# Editing a nanobody against a Sel1 repeat family protein

The target is a Sel1 repeat family protein from Alphaproteobacteria.

Target sequence: MKFFVIAAHIFFLTAQNAFSQSFDKGFTAYMLGNYFQAIIEWRHKASLGSATAMANLGNMYEVGAGVEQDKVLAHQWYNLAASNGDVVARKNKQNLEKNMTELQISNARILAKKCMVSGYLDCD

Starting nanobody, numbered sequentially rather than by an antibody scheme: QVQLQESGGGLVQSGGSLRLSCAASRNISSFFAFGWYRQAPGNQRELVASISNSGDTNYVDSVKGRFTISRDIAENTVYLQMNSLNPEDTAVYYCKGILIAGGKKYEYWGKGTQVTVSS

Co-folded model of the target and the binder:
Amino acid sequence: MKFFVIAAHIFFLTAQNAFSQSFDKGFTAYMLGNYFQAIIEWRHKASLGSATAMANLGNMYEVGAGVEQDKVLAHQWYNLAASNGDVVARKNKQNLEKNMTELQISNARILAKKCMVSGYLDCD
Amino acid sequence: QVQLQESGGGLVQSGGSLRLSCAASRNISSFFAFGWYRQAPGNQRELVASISNSGDTNYVDSVKGRFTISRDIAENTVYLQMNSLNPEDTAVYYCKGILIAGGKKYEYWGKGTQVTVSS
């Protein structure tokens, strides 16, 4: 009886070791050069609270891929991603600040708070 | 100043397997993303698989279930495991790394490695 239970438990675990690989439609679009579609996909995930999607939007605004380059919006999205635990986004935010005015940083913080309070619906 | 070097290509019979390696001269965890691309003679270079800095993987339909992209940060290398190869997989395979720094996007390509699948 005990050996049967152990064998069934081991079989069950090995049968479930095949994890589905994660999927991100935004990254697929990005790697194909379809930056506008990448932004659409990541805006949707960011509205659901994805820190990774927020960080990716920050990157898109920082370099102007699929959107006009905008350091204030890049900072906003990095701030939100960092607030949700994205360590890389925190570093990117700090590096970006080296090339921003105090007024730009202040505006970006105001926009990030507005975005967060709206439940990620008013983030422009 | 970033260099990517592919290896592991070669000649293999249909149904066989190969593992491609892309060694980076820089810590791969600092990259935004890596991708494997392939180019057969007379064709455009096409995306095969990609992996993001968060570990998310994506594949084109023609390779799903057969190919696996992965990375090993300790070895500073990105891999493409290719199983159940067929002659239509014959191409030069290229590794691409994307780095975002200083408000700019940088794309780095390896020189490519030939994969030839015979019947």
């Amino acid at each position: 009886m005990k050996f049967f239970v152990i064998a069934a438990h081991i079989f069950f675990l090995t049968a479930q070791n095949a994890f589905s690989q994660s999927f991100d439609k935004g990254f697929t679009a990005y790697m194909l050069g379809n930056y506008f579609q990448a932004i659409i996909e990541w805006r949707h995930k960011a509205s659901l609270g994805s820190a990774t999607a927020m960080a990716n939007l920050g990157n898109m605004y920082e370099v102007g891929a699929g959107v006009e380059q905008d350091k204030v919006l890049a900072h906003q999205w990095y701030n939100l991603a960092a607030s949700n635990g994205d360590v890389v986004a925190r570093k990117n935010k700090q590096n970006l600040e080296k090339n921003m005015t105090e007024l730009q940083i202040s505006n970006a913080r105001i926009l990030a708070k507005k975005c967060m309070v709206s439940g990620y619906l008013d983030c422009d | 100043q970033v260099q990517l070097q592919e290896s592991g290509g070669g000649l293999v019979q249909s149904g066989g397997s190969l593992r491609l390696s892309c060694a980076a001269s820089r810590n791969i965890s600092s990259f935004f993303a890596f991708g494997w691309y392939r180019q057969a003679p007379g064709n455009q270079r096409e995306l095969v698989a990609s992996i993001s800095n968060s570990g998310d993987t994506n594949y084109v339909d023609s390779v799903k279930g057969r190919f696996t992209i992965s990375r090993d940060i300790a070895e500073n290398t990105v891999y493409l495991q290719m199983n159940s190869l067929n002659p239509e997989d014959t191409a030069v395979y290229y590794c691409k790394g994307i780095l975002i720094a200083g408000g700019k996007k940088y794309e780095y390509w390896g020189k490519g490695t030939q994969v030839t699948v015979s019947s």

All structures and binding outcomes here are computed predictions, not measurements.

## 1. S52N+K104I

The binder's S52, in CDR2, rests against target F27, while K104, in CDR3, only grazes target V63. Might S52N+K104I make this a weaker binder?

Not weaker, just about equivalent in the prediction, so we keep the starting design. N52 still meets F27 and I104 still only grazes V63, so neither finds a new partner. Elsewhere, binder F32 loses touch with F27, and binder D56 is no longer near the like charge of target D24.

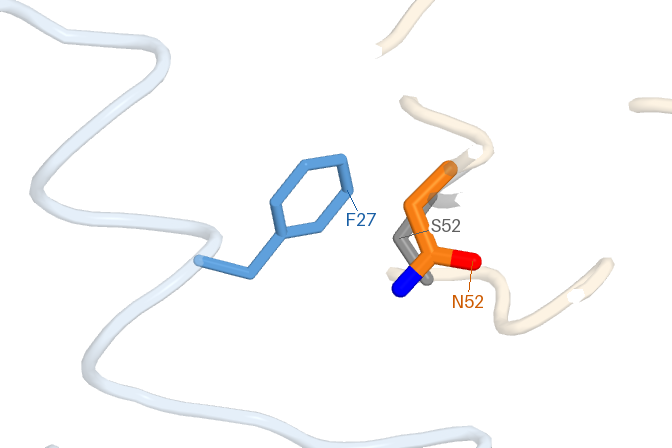
S52N beside target F27, with the old side chain in gray, the new one in orange and target residues in blue. Throughout, dashed lines are the polar contacts of just the one model drawn; the discussion ignores those that don't recur across predictions.

## 2. S52N+E107D

Say we again replace the serine against target F27, and also shorten CDR3's E107, which brushes target Y35. Gain, loss, or no real change?

A predicted gain, and S52N+E107D becomes the best design so far. N52 stays on F27, D107 has no lasting target contact, and binder F32 and D56 change as before. The contacts do not explain the improvement, and neither edit can claim it alone.

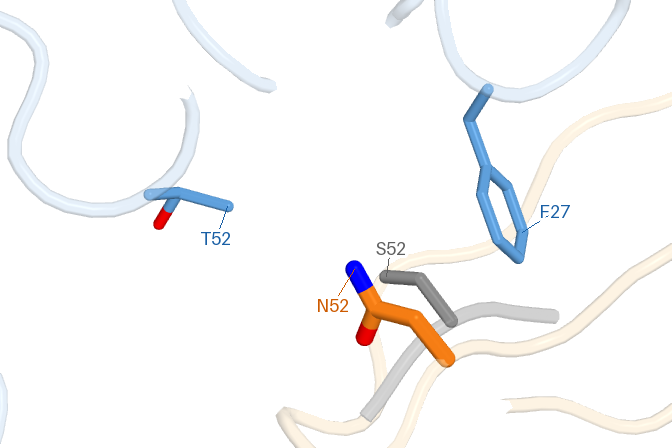
S52N with target F27 and T52.

## 3. F32L+Y59T

In CDR1, the binder's F32 lies against target Y30 and N59. Its Y59, in CDR2, makes no consistent contact. Does F32L+Y59T gain or lose affinity?

It is predicted to lose a great deal, and we discard it. The binder can no longer be placed reliably on the target. Leucine may be a poor substitute for a broad ring against Y30, though losing binder Y59 could also unsettle the nanobody itself.

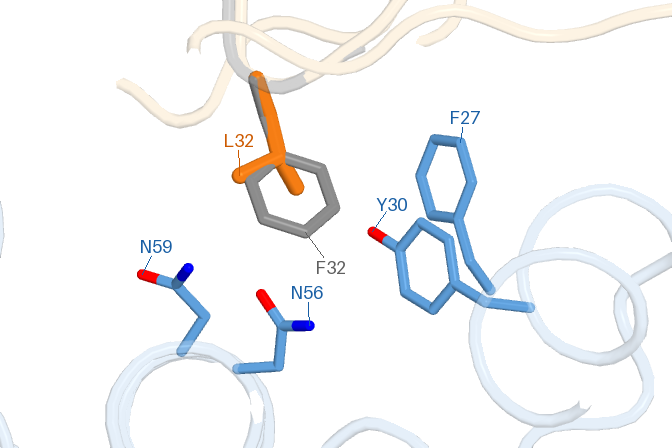
F32L laid onto the earlier design's pose, with target F27, Y30, N56 and N59.

## 4. F34H+K104L

Now take binder residues at the fringe: F34, in CDR1, skims target M31, and K104 skims target V63. Which word fits F34H+K104L, stronger or weaker?

Weaker, by prediction, so neither edit stays. Both new side chains remain marginal, and binder N58 even gains a hydrogen bond to target T28. The contacts leave the loss unexplained, although a polar histidine might support the binder's fold less well than phenylalanine.

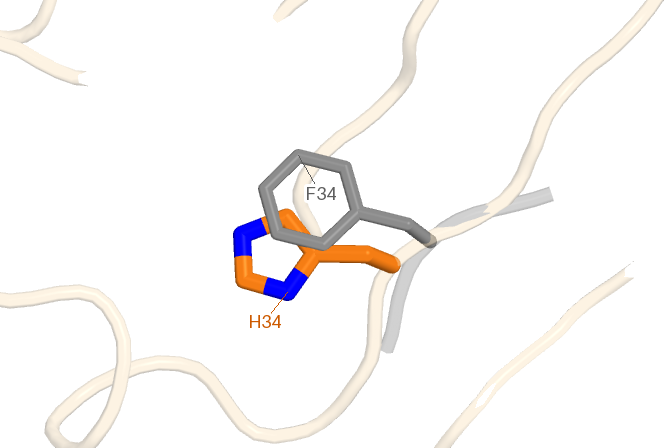
F34H, with no target residue close enough to be drawn.

## 5. A33F

The binder's A33, in CDR1, nestles against target F27 and M31. Would A33F, offering them an aromatic ring, weaken binding?

Yes, the predicted binding is far weaker, and alanine stays. No trustworthy arrangement of the complex emerges. A methyl group already reaches both target residues, so there is probably no room for a ring, however well its chemistry matches.

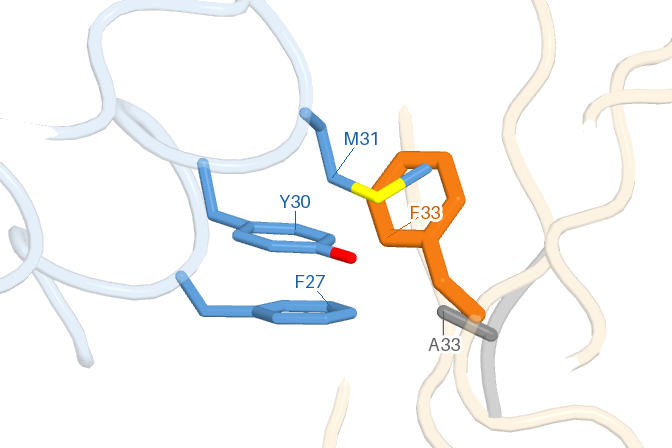
A33F laid onto the earlier design's pose, with target F27, Y30 and M31.

## 6. K105Q

In CDR3, the binder's K105 hydrogen-bonds to target Y35 and leans on both that residue and target V63. Suppose we introduce K105Q: gain, loss, or little change?

A computed gain, and we carry it forward. Q105 hydrogen-bonds to target Y30 as well as Y35, and lies against Y30 and V63. A neutral amide can both donate and accept hydrogen bonds, which likely suits these tyrosines better than a charge with no acidic partner.

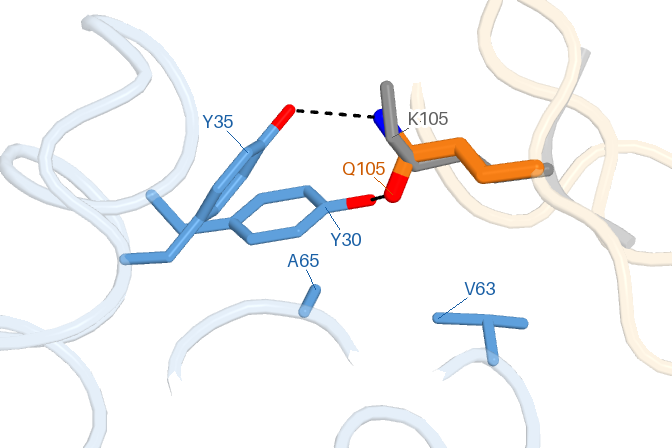
K105Q among target Y30, Y35, V63 and A65.

## 7. G103I

The binder's G103, also in CDR3, hydrogen-bonds through its backbone to target Q69. Is affinity gained or lost with G103I?

Predicted affinity falls sharply, and the edit is dropped. The model cannot settle on a binding position. With the backbone so close to the target, a bulky, branched side chain may crowd the site or distort the loop.

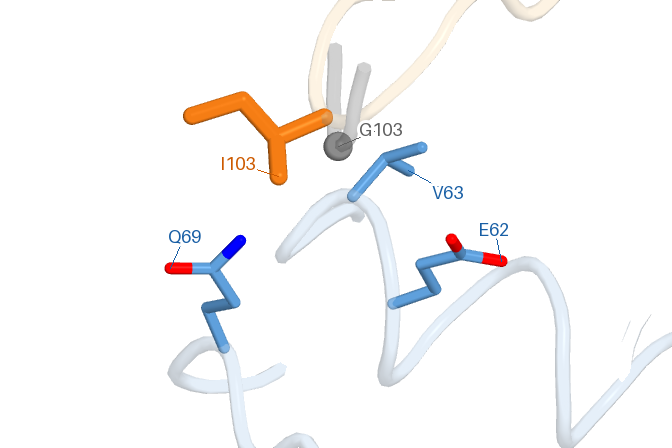
G103I with target E62, V63 and Q69.

## 8. N58D+D107N

In CDR2, the binder's N58 sits against target D24, hydrogen-bonding to its backbone and to target T28. Binder D107 just brushes target Y35. Is N58D+D107N stronger or weaker?

Much weaker in the model, so we set it aside. D58 keeps the T28 bond and touches target D24 and K25, but loses the backbone bond, while N107 has no stable contact. Binder A33 and S50 leave target M31, and Q105 loses its bond to Y35, though binder F32 and Y37 gain some packing. Binder D56 also nears D24 again. Extra negative charge beside that aspartate is a plausible cause, but the edits are not separated.

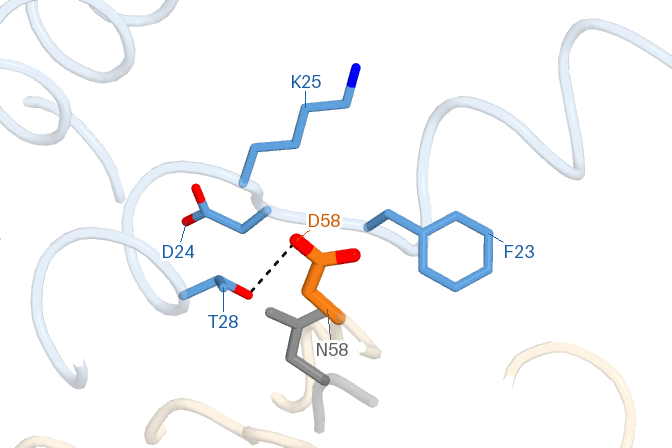
N58D with target F23, D24, K25 and T28.

## 9. N58T+K96N

Consider threonine in place of binder N58, with its bonds to target D24 and T28, plus asparagine for CDR3's K96, which grazes target M31. Might N58T+K96N bind more weakly?

Yes, that is the prediction, and both edits are left behind. T58 touches target F27 and T28 without either hydrogen bond, and N96 remains peripheral. Binder A33 slips off M31, Q105 no longer lies on target Y30, and D56 approaches D24, although G103 gains a backbone bond to target E62. The missing amide at 58 may matter, but K96N could share the responsibility.

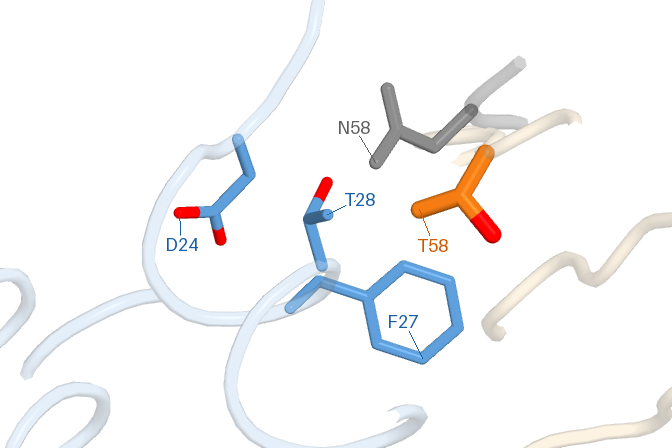
N58T with target D24, F27 and T28.

## 10. S54R

The binder's S54, in CDR2, has no regular partner on the target. Say we put in S54R: gain, loss, or no real change?

A gain in predicted binding, giving a new best design so far. R54 forms a salt bridge with target D86 and rests on target V88, while binder Y59 now meets target Q21. Arginine's length and positive charge probably let it engage an acidic loop residue beyond serine's reach.

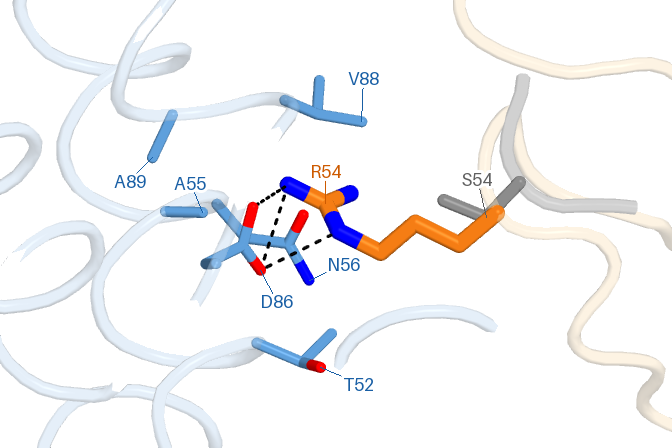
S54R with target T52, N56, D86 and V88.

## 11. S50W+G103S

In CDR2, binder S50 touches target F27 and M31, while binder G103 makes its backbone bond to target Q69. Does S50W+G103S gain or lose affinity?

It gains predicted affinity, and we keep both edits. W50 spreads across target D24, F27, T28 and M31 and hydrogen-bonds to T28. S103 preserves the Q69 bond while touching and hydrogen-bonding to target E62, and binder F32 returns to F27. Tryptophan seems to fill available space, and serine may fit where isoleucine did not because it is small and polar. We cannot divide the credit.

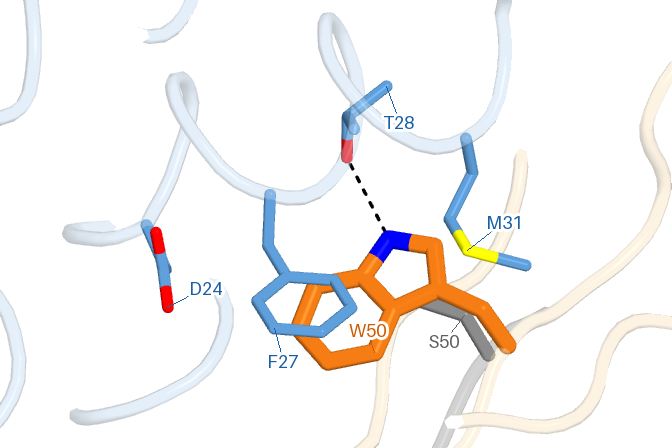
S50W against target D24, F27, T28 and M31.

## 12. G35Y

The binder's G35, in CDR1, makes only glancing contact with target M31. Stronger or weaker with G35Y?

Far weaker, the model predicts, so glycine remains. The new tyrosine does reach M31, but binder A33 and I98 lose that residue, and framework L47 loses target L32. The ring probably wedges the surfaces apart, costing more than it adds.

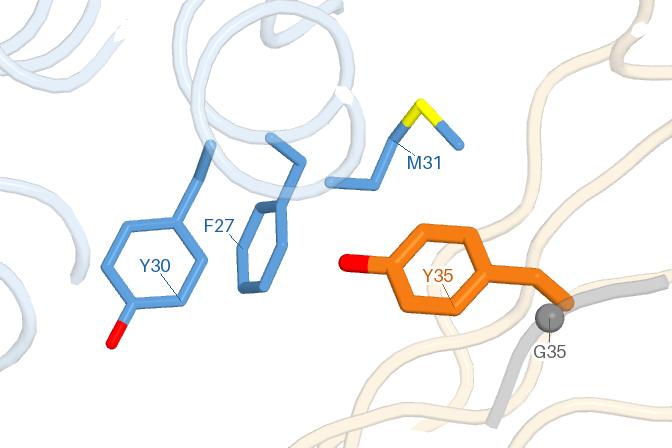
G35Y with target F27, Y30 and M31.

## 13. Q105Y

Binder Q105 hydrogen-bonds to target Y30 and Y35 and lies against Y30 and V63. Would Q105Y make a weaker binder?

Yes, much weaker by prediction, and we keep glutamine. Y105 touches target Y35 and V63 but forms neither hydrogen bond. A rigid ring probably cannot place its polar group where the flexible glutamine does.

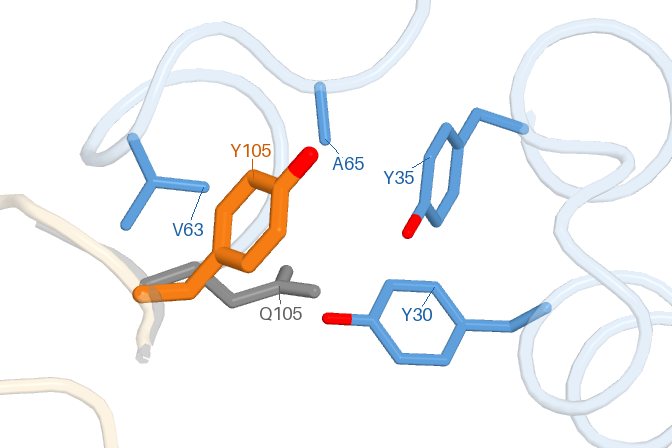
Q105Y among target Y30, Y35, V63 and A65.

## 14. S103K+Q105Y

Suppose we pair that replacement of Q105, the partner of target Y30 and Y35, with lysine for binder S103, which bonds to target E62 and Q69. Gain, loss, or little change?

A large predicted loss, and the pair is discarded. Y105 touches target Y30 and V63, again without hydrogen bonds. K103 gives up serine's contacts and sits near the like charge of target K71. That looks unfavorable, but Q105Y alone already causes a large loss, so lysine's share is uncertain.

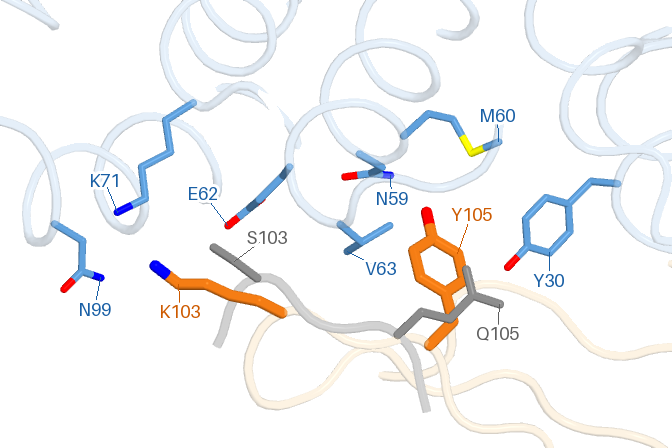
S103K+Q105Y with target Y30, E62, V63 and K71.

## 15. N52V+K104I

Binder N52 rests on target F27, and binder K104 lies at the edge of target V63. Does affinity rise or fall with N52V+K104I?

It falls steeply in the prediction, with no dependable placement of the binder, so neither edit is kept. Because K104I appeared in the first candidate without evident harm, suspicion falls on valine. Its branching near the backbone may disturb CDR2 where serine and asparagine fit, though it is not tested alone.

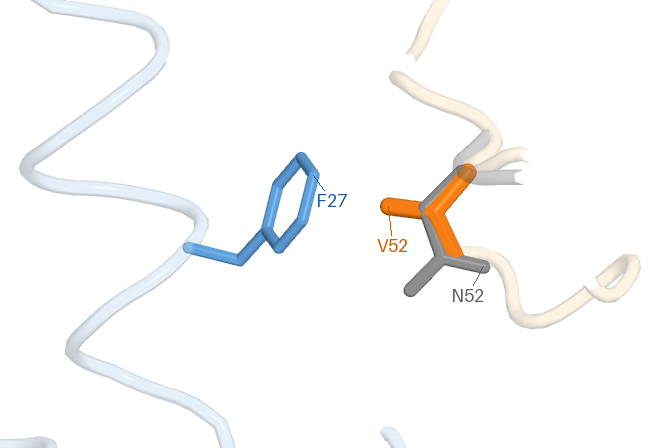
N52V laid onto the earlier design's pose, with target F27.

## 16. R54K

Binder R54 pairs with target D86 and leans on target V88. Is R54K stronger or weaker?

Neither: predicted binding is about equal, and arginine stays. K54 preserves the salt bridge and trades the V88 contact for a hydrogen bond to target T52. This suggests that what matters is a positive charge on a long side chain.

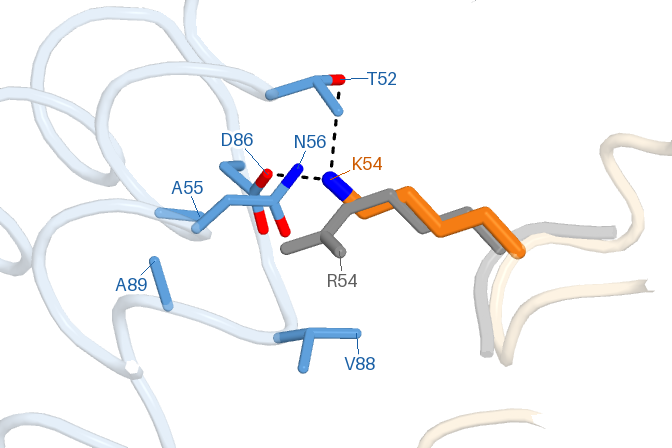
R54K with target T52, D86 and V88.

## What does this target want from a binder?

The best design overall is candidate 11, carrying S50W+S52N+S54R+G103S+K105Q+E107D. Its modelled interface is confident, and it is predicted to bind far better than the start.

Final sequence: QVQLQESGGGLVQSGGSLRLSCAASRNISSFFAFGWYRQAPGNQRELVAWINNRGDTNYVDSVKGRFTISRDIAENTVYLQMNSLNPEDTAVYYCKGILIAGSKQYDYWGKGTQVTVSS

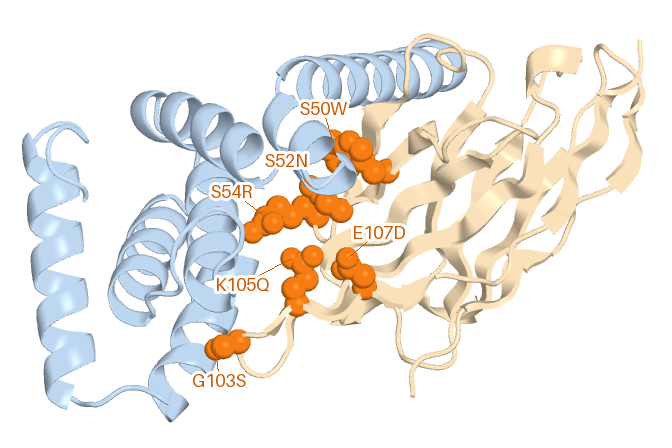
The whole final complex, with the target in pale blue, the binder in pale orange and side chains that differ from the start as orange spheres.

The predictions favor close, largely hydrophobic coverage of target F27, Y30, M31 and L32. Binder F32 and W50 supply rings, while A33, L47 and I98 supply aliphatic surface. Framework Y37 bonds to the M31 backbone, N52 rests on F27, and I100 covers target N59 and V63.

Around this patch, they favor well-matched polar groups: arginine or lysine at binder position 54 for target D86, glutamine at 105 for target Y30 and Y35, and probably a small serine at 103 for target E62 and Q69.

They disfavor large rings at binder positions 33, 35 and 105, and isoleucine at 103. Less certainly, since these edits come in pairs, they argue against leucine at 32, valine at 52, replacing N58, and placing like charges beside target D24 or K71. In these models, added bulk appears to help only where there is room for it and the existing contacts survive.